# Substitutions in a minibinder against a Cryobacterium 3-hydroxyacyl-CoA dehydrogenase

A leucine at the very end of the chain marks this site on 3-hydroxyacyl-CoA dehydrogenase from Cryobacterium. Beside it lie valine-rich strands, bordered by charged residues and a helix.

Target sequence: MTSPGFSAPRLRDDRGEQRPDGPGTAPQAIVPALPLEAERFLRSLALSAVEIIAGARNLEQIARWVTDDVYAHLRVRVSIAARARAVTGTVAHRPMLWIEHVTLSPTATGGFDAVILVHDKRRPHVVSLRVEGATRHLRGTVLVVL

Starting minibinder, 64 residues: MRRFEDMTDEEKIDFAIRMAPKALAAAAAGGYGAIPRVYRENGITPEQIEEVYDILAERQRRRQ

Computed backbone of the complex, before any changes:
């Protein structure tokens, strides 16, 4: 069964070369994600989070790419947003989004933090996120939509 | 810049963007329930956060 609805960001292997021979070490211990891979992941997750809160994307689509804490947090945000739409009689629709600004910072634990300004025709969003994990095994561990 | 209500719209937006890493760090360290404390400690209320969203939305409309 393929991962429903959230394709991993189109992350390339940024080495561009063959993997070394022999068994690799534990993925998270030896081959850290590079800043470009992490940024692409964070951009995709930020856009998905805004779409999810807007009701245009199912939260389950990103379940494999976030921690349980992030998932639970987003579930609350989705419920609040859906109730607000019901009160105003507004129908969910897929927003047209674009990213204006990205700040990326390495963390002490080898991951990355980002602040991403996501524009929506109706309302912009400030999204801050943390990603952790080894290359090709990234996971959003903190996600805040302001 | 000293107090939020004395900031220009640009300063308010910059402040909110600078607050985002602090909110992230608080959530990472103590869970999402720690975020309101970070706002209080930095002198910004939930109503002021909504004001920043309004400023951003108005700027977006003027660009369009």
């Amino acid at each position: 069964m393929t991962s429903p609805g959230f394709s991993a960001p189109r992350l390339r292997d940024d080495r561009g070369e063959q993997r070394p021979d022999g068994p690799g070490t534990a993925p998270q211990a030896i081959v850290p994600a590079l800043p470009l891979e992490a940024e692409r992941f964070l951009r995709s997750l930020a856009l998905s989070a805004v779409e999810i809160i807007a009701g245009a994307r199912n939260l389950e689509q990103i379940a494999r790419w976030v921690t349980d804490d992030v998932y639970a947090h987003l579930r609350v945000r989705v419920s609040i947003a859906a109730r607000a739409r019901a009160v105003t009689g507004t129908v969910a629709h897929r927003p047209m989004l674009w990213i204006e600004h990205v700040t990326l910072s390495p963390t002490a634990t080898g991951g990355f933090d980002a602040v991403i300004l996501v524009h929506d025709k109706r309302r912009p969003h400030v999204v801050s996120l943390r990603v952790e994990g080894a290359t090709r095994h990234l996971r959003g561990t903190v996600l805040v939509v302001l | 810049m000293r107090r939020f209500e004395d900031m220009t719209d640009e300063e308010k937006i910059d402040f909110a963007i600078r607050m985002a890493p602090k909110a992230l760090a608080a959530a990472a360290a103590g869970g999402y329930g720690a975020i309101p404390r970070v706002y209080r400690e930095n002198g910004i209320t939930p109503e002021q956060i909504e004001e920043v969203y309004d400023i951003l939305a108005e700027r977006q409309r003027r660009r369009q």

In the starting model, binder helix 1 lies across target V115 and S128, helix 2 meets target H73 and V144, and helix 3 reaches target P124 and that terminal leucine, L146. All structures and outcomes here are computed, with each verdict coming from a predicted interface rather than an experiment. Each design is compared with the parent sequence, the best one so far.

## 1. A57E

Placing A57E in helix 3 leaves predicted affinity about the same, and the parent sequence stays. The alanine only grazes target R122 and P124. A glutamate could in principle pair with a nearby arginine, but the variant's placement is too uncertain to tell.

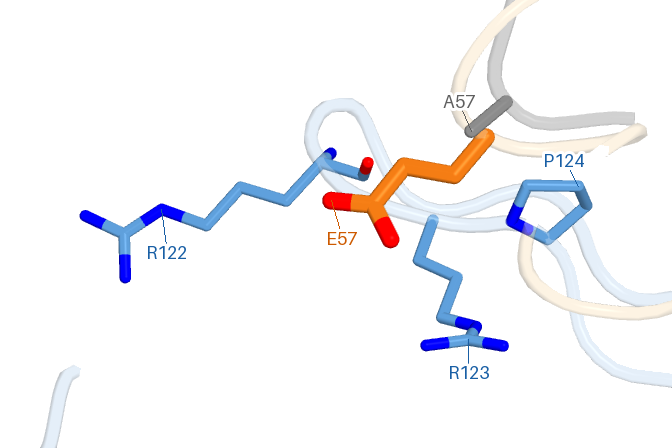
A57E laid onto the parent's pose near target R122, R123 and P124, with the old side chain gray, the new one orange and target residues blue. The close-ups each come from a single predicted structure, whose polar contacts are dashed; some don't hold up in repeat predictions, and the text doesn't count them.

## 2. Q60H

Q60H, also in helix 3, has a neutral predicted effect and is not kept. The glutamine brushes target W98, H119, R122 and R123. Histidine rests against target R122 and hydrogen-bonds to its backbone, while binder Y53 gains a bond to the backbone of target V145. Added contacts need not add up to an advantage.

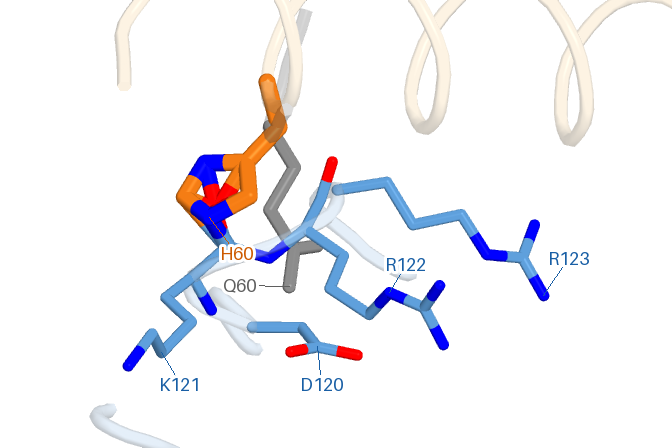
Q60H near target D120, K121, R122 and R123, with the old binder laid onto the new pose.

## 3. Q60S

With Q60S, predicted binding is essentially unchanged, so glutamine remains. The serine variant cannot be placed reliably. Since the glutamine makes only glancing contacts in this parent, shortening it may cost little.

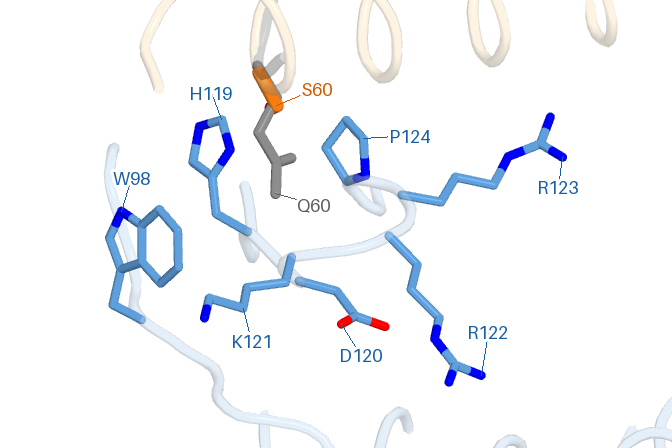
Q60S overlaid on the parent's pose, near target W98, H119 and R122.

## 4. A27F

A27F in helix 1 is predicted to impair binding and is dropped. The alanine sits just within reach of target V142 and V144. These valines might seem good partners for phenylalanine, but there may be too little room for a ring; without a dependable pose, that remains a guess.

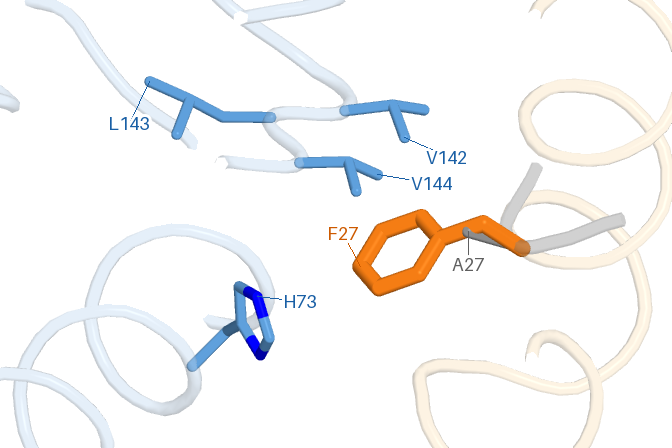
A27F overlaid on the parent's pose, near target H73, V142 and V144.

## 5. P21R

Predicted affinity increases greatly with P21R, which enters the parent sequence. The proline lies against target V115, whereas arginine only skims target T103, S105 and V115, so the contacts do not explain the gain. Proline lacks the backbone hydrogen used in helical bonding, and its removal may let helix 1 form more regularly.

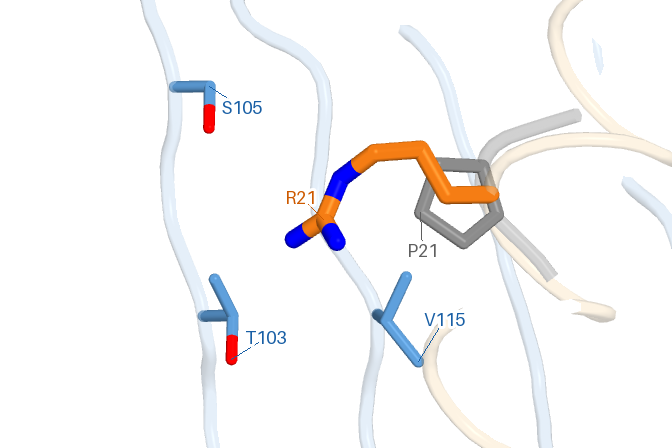
P21R with target T103, S105 and V115.

## 6. Y32H

Y32H in helix 2 is predicted to improve binding and is carried forward. Both rings contact target H73 and V142 and hydrogen-bond to the backbone of target L143. Histidine also nestles against target D69 and V70, bonding to D69 through side chain and backbone. Its compact ring, with two nitrogens, plausibly suits this partly polar corner. Elsewhere, binder A27 and L56 gain contact with target V142 and L117, respectively.

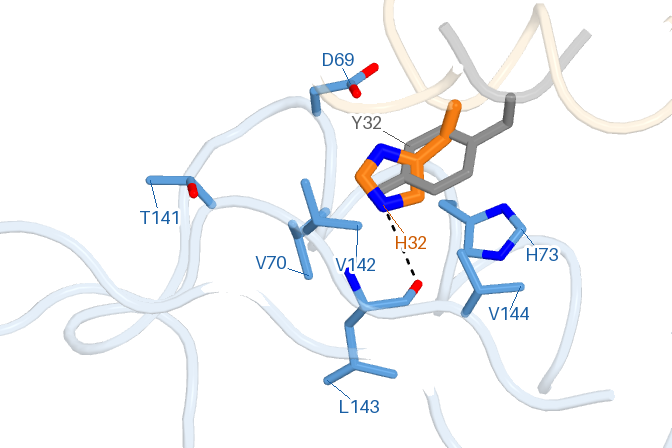
Y32H among target D69, V70, H73, V142 and L143.

## 7. I35K

Predicted binding is weaker after I35K in helix 2, so isoleucine stays. Lysine trades hydrophobic contact with target V144 for a hydrogen bond to the backbone of target V145. Binder A27 also leaves target V142, and binder H32 loses its backbone bond to target D69. The new bond apparently cannot repay these losses.

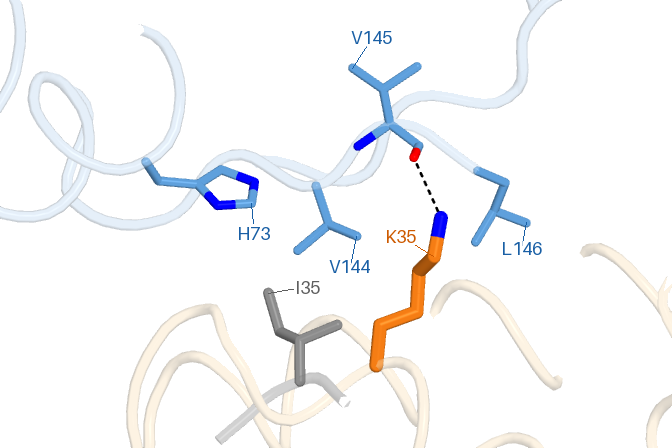
I35K with target H73, V144, V145 and L146.

## 8. D54N

D54N in helix 3 makes little difference to predicted affinity and is set aside. The aspartate forms a salt bridge with target R123, while neutral asparagine finds no lasting partner. Binder L24 also loses contact with target L129. Neither interaction seems essential.

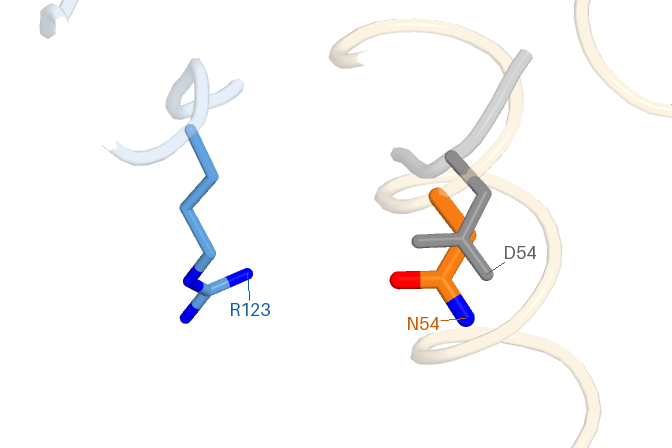
D54N beside target R123.

## 9. L56I

The predicted effect of L56I in helix 3 is positive, and this design becomes the parent sequence. Both isomers lie against target L117 and P124, while contacts lapse between binder L24 and target L129 and between binder Y53 and target L146. Isoleucine's branching may fit the patch better, but the contacts alone do not account for the gain.

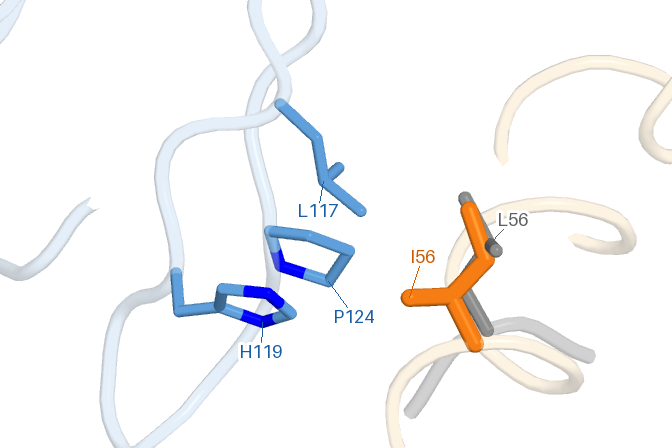
L56I with target L117, H119 and P124.

## 10. Q60S

Made in the current parent sequence, Q60S decreases predicted affinity and is discarded. The glutamine now leans on target W98, whereas serine only just reaches target H119. This substitution was neutral in design 3, perhaps because there was then no firm tryptophan contact to lose. An outcome can depend on the surrounding sequence.

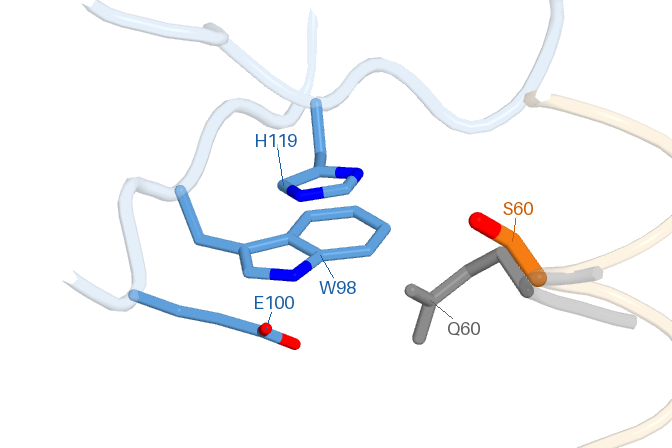
Q60S with target W98, E100 and H119.

## 11. A28Q

A28Q in helix 1 makes predicted binding much weaker, and alanine is retained. Its methyl group lightly touches target R130 and V142. A longer, polar side chain may keep the helix from settling against the strands, although the variant yields no trustworthy pose to confirm this.

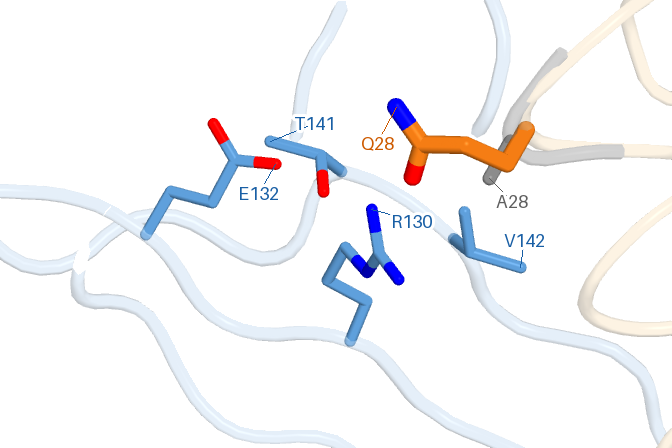
A28Q near target R130, E132, T141 and V142.

## 12. A20Q

Predicted affinity decreases sharply with A20Q in helix 1, so the parent sequence stands. The alanine tucks against target V115 and L146, with a backbone hydrogen bond to target S128. The variant's position is uncertain, but such a close approach probably leaves little space for glutamine.

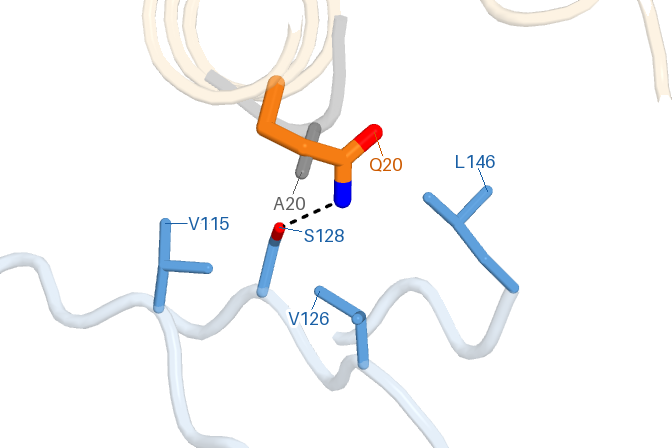
A20Q near target V115, V126, S128 and L146.

## 13. H32V

H32V has a strongly negative predicted effect and is rejected. Valine keeps only the contact with target H73, giving up histidine's hydrogen bonds to target D69 and L143 and its packing against D69, V70 and V142. Binder Y53 also loses a bond to the backbone of target V126, and new contacts from binder L24 and A28 do not compensate. Compared with histidine or tyrosine, valine presumably lacks both reach and polar atoms.

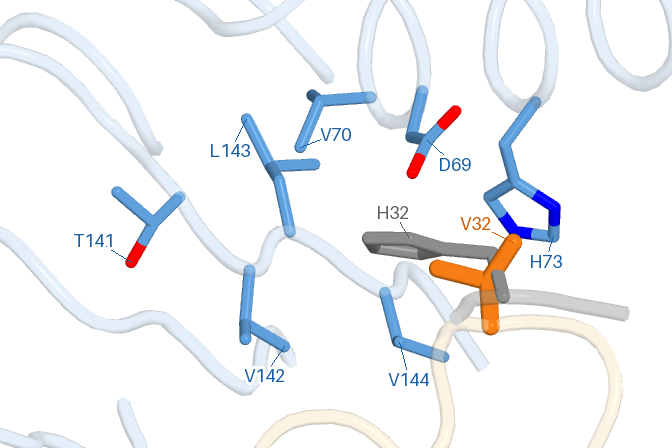
H32V among target D69, V70, H73, V142 and L143.

## 14. I17F

Predicted binding is stronger with I17F in helix 1, which joins the parent sequence. Isoleucine scarcely reaches target V115, while phenylalanine covers both V115 and V126. The broad ring likely fills hydrophobic space left open over the strands.

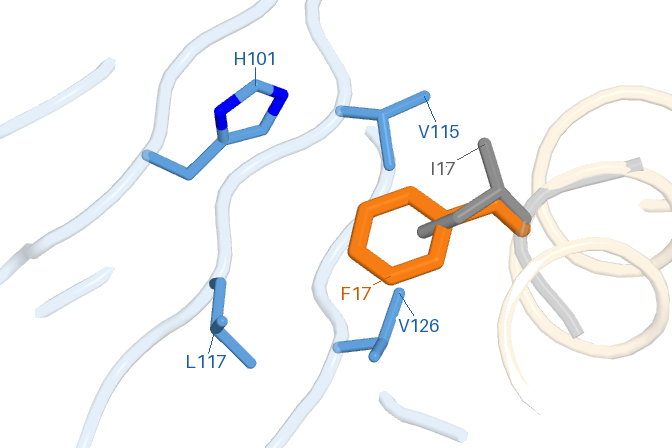
I17F with target H101, V115, L117 and V126.

## 15. A20Q

Repeated with binder F17 in place, A20Q is predicted to impair binding severely and is again dropped. This time the glutamine is modelled against target V115, V126 and L146, hydrogen-bonding to S128 and the V126 backbone. Alanine's backbone bond to target S128 is gone, however. Despite its extra contacts, the larger residue may disturb the close seating of helix 1.

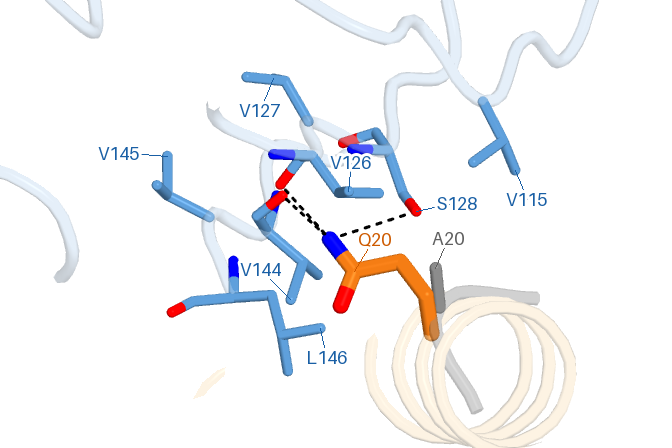
A20Q among target V115, V126, S128, V144 and L146.

## 16. Y53V

Y53V in helix 3 brings a large decrease in predicted affinity, so tyrosine stays. It stretches along target R123, P124, H125, V126 and L146 and hydrogen-bonds to the backbones of V126 and L146. Valine reaches only target R123 and P124, and binder A20 loses contact with target L146. Both the lost surface and the lost bonds could contribute.

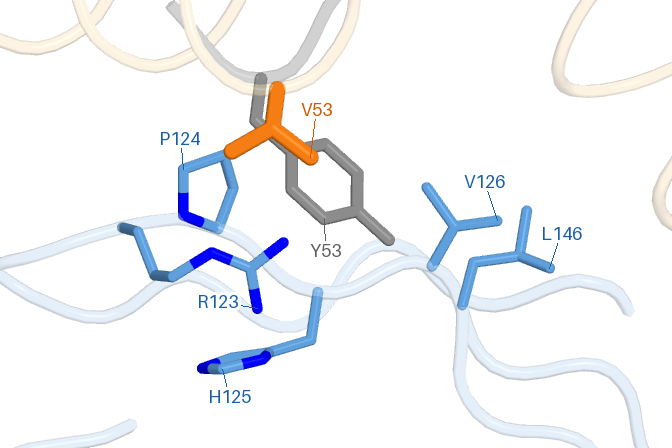
Y53V with target R123, P124, H125, V126 and L146.

## 17. I49R

With I49R in helix 3, predicted binding is far weaker, and the substitution is not adopted. Either side chain contacts target L146. Binder Y39 gains contact with that leucine, while binder Y53 loses its packing against target V126. These modest shifts hardly explain the drop; placing a charge against a hydrophobic residue may be the cost.

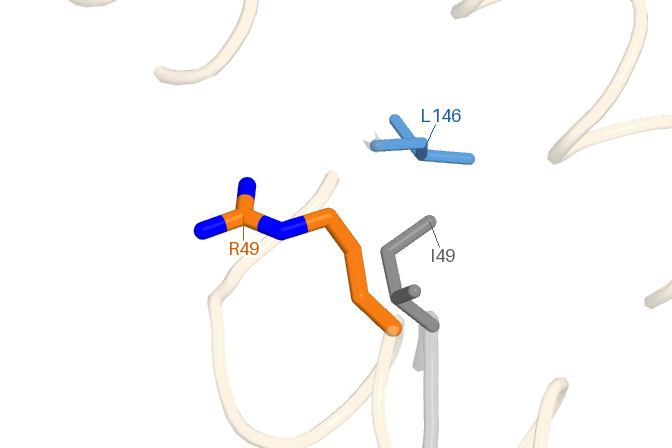
I49R beside target L146.

## 18. Q60R

Predicted affinity holds roughly steady with Q60R, leaving the parent sequence unchanged. Arginine preserves the contact with target W98 and adds hydrogen bonds to target H119 and the backbones of D120 and K121. Together with design 10, this suggests that reaching the tryptophan matters more than adding polar bonds, which must compete with water.

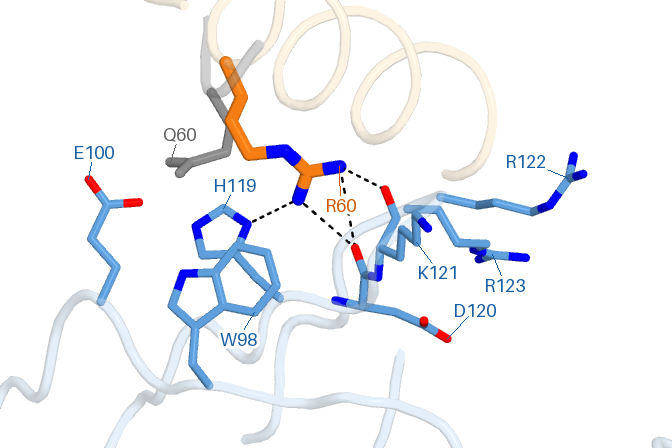
Q60R with target W98, H119, D120 and K121.

## 19. Y53W

The predicted effect of Y53W is strongly negative, and tyrosine is kept. Tryptophan still covers target R123, P124, V126 and L146, but loses contact with H125 and the hydrogen bonds to the target backbone. Valine lost those too, which points to a need for tyrosine's shape and hydroxyl beyond aromatic bulk.

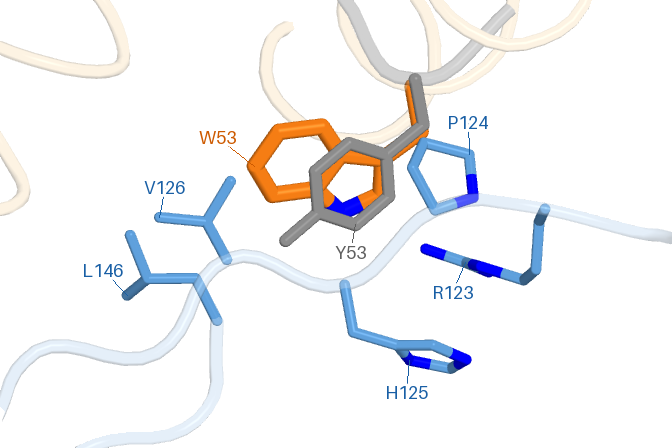
Y53W with target R123, P124, H125, V126 and L146.

## What this target wants from a binder

The best overall is design 14, which carries I17F/P21R/Y32H/L56I. Its predicted binding is far stronger than that of the starting design, and its interface is modelled with confidence.

Final sequence: MRRFEDMTDEEKIDFAFRMARKALAAAAAGGHGAIPRVYRENGITPEQIEEVYDIIAERQRRRQ

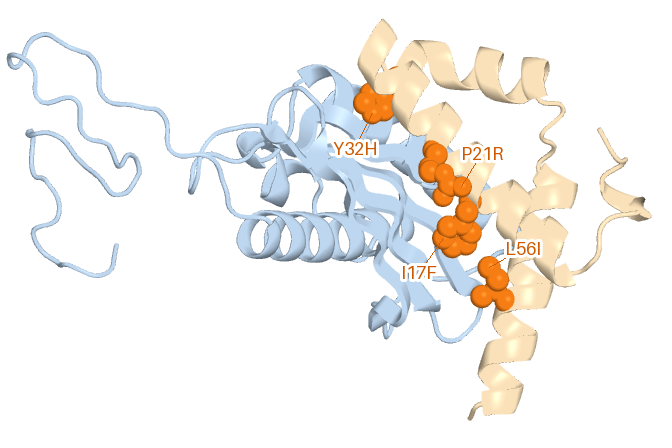
The final complex, with the target pale blue, the binder pale orange and the side chains of I17F/P21R/Y32H/L56I as orange spheres.

The predictions favor polar rings that combine packing with hydrogen bonds: histidine at binder position 32, facing target D69 and the L143 backbone, and tyrosine at 53, facing the backbones of target V126 and L146.

Around these, they favor fitted hydrophobic side chains: binder F17 over target V115 and V126, binder I35 on target V144, binder I49 on target L146, and binder I56 on target L117 and P124. Helix 1 does best with small alanines at 20, 27 and 28, and with arginine in place of proline at 21. Binder position 60 prefers a side chain long enough to reach target W98, such as glutamine or arginine. Binder E50 and R63 form modelled salt bridges with target R123 and E100, respectively, though neither was varied.

The predictions argue against enlarging those alanines, putting positive charge at binder positions 35 or 49, and giving up the hydrogen bonds at 32 or 53.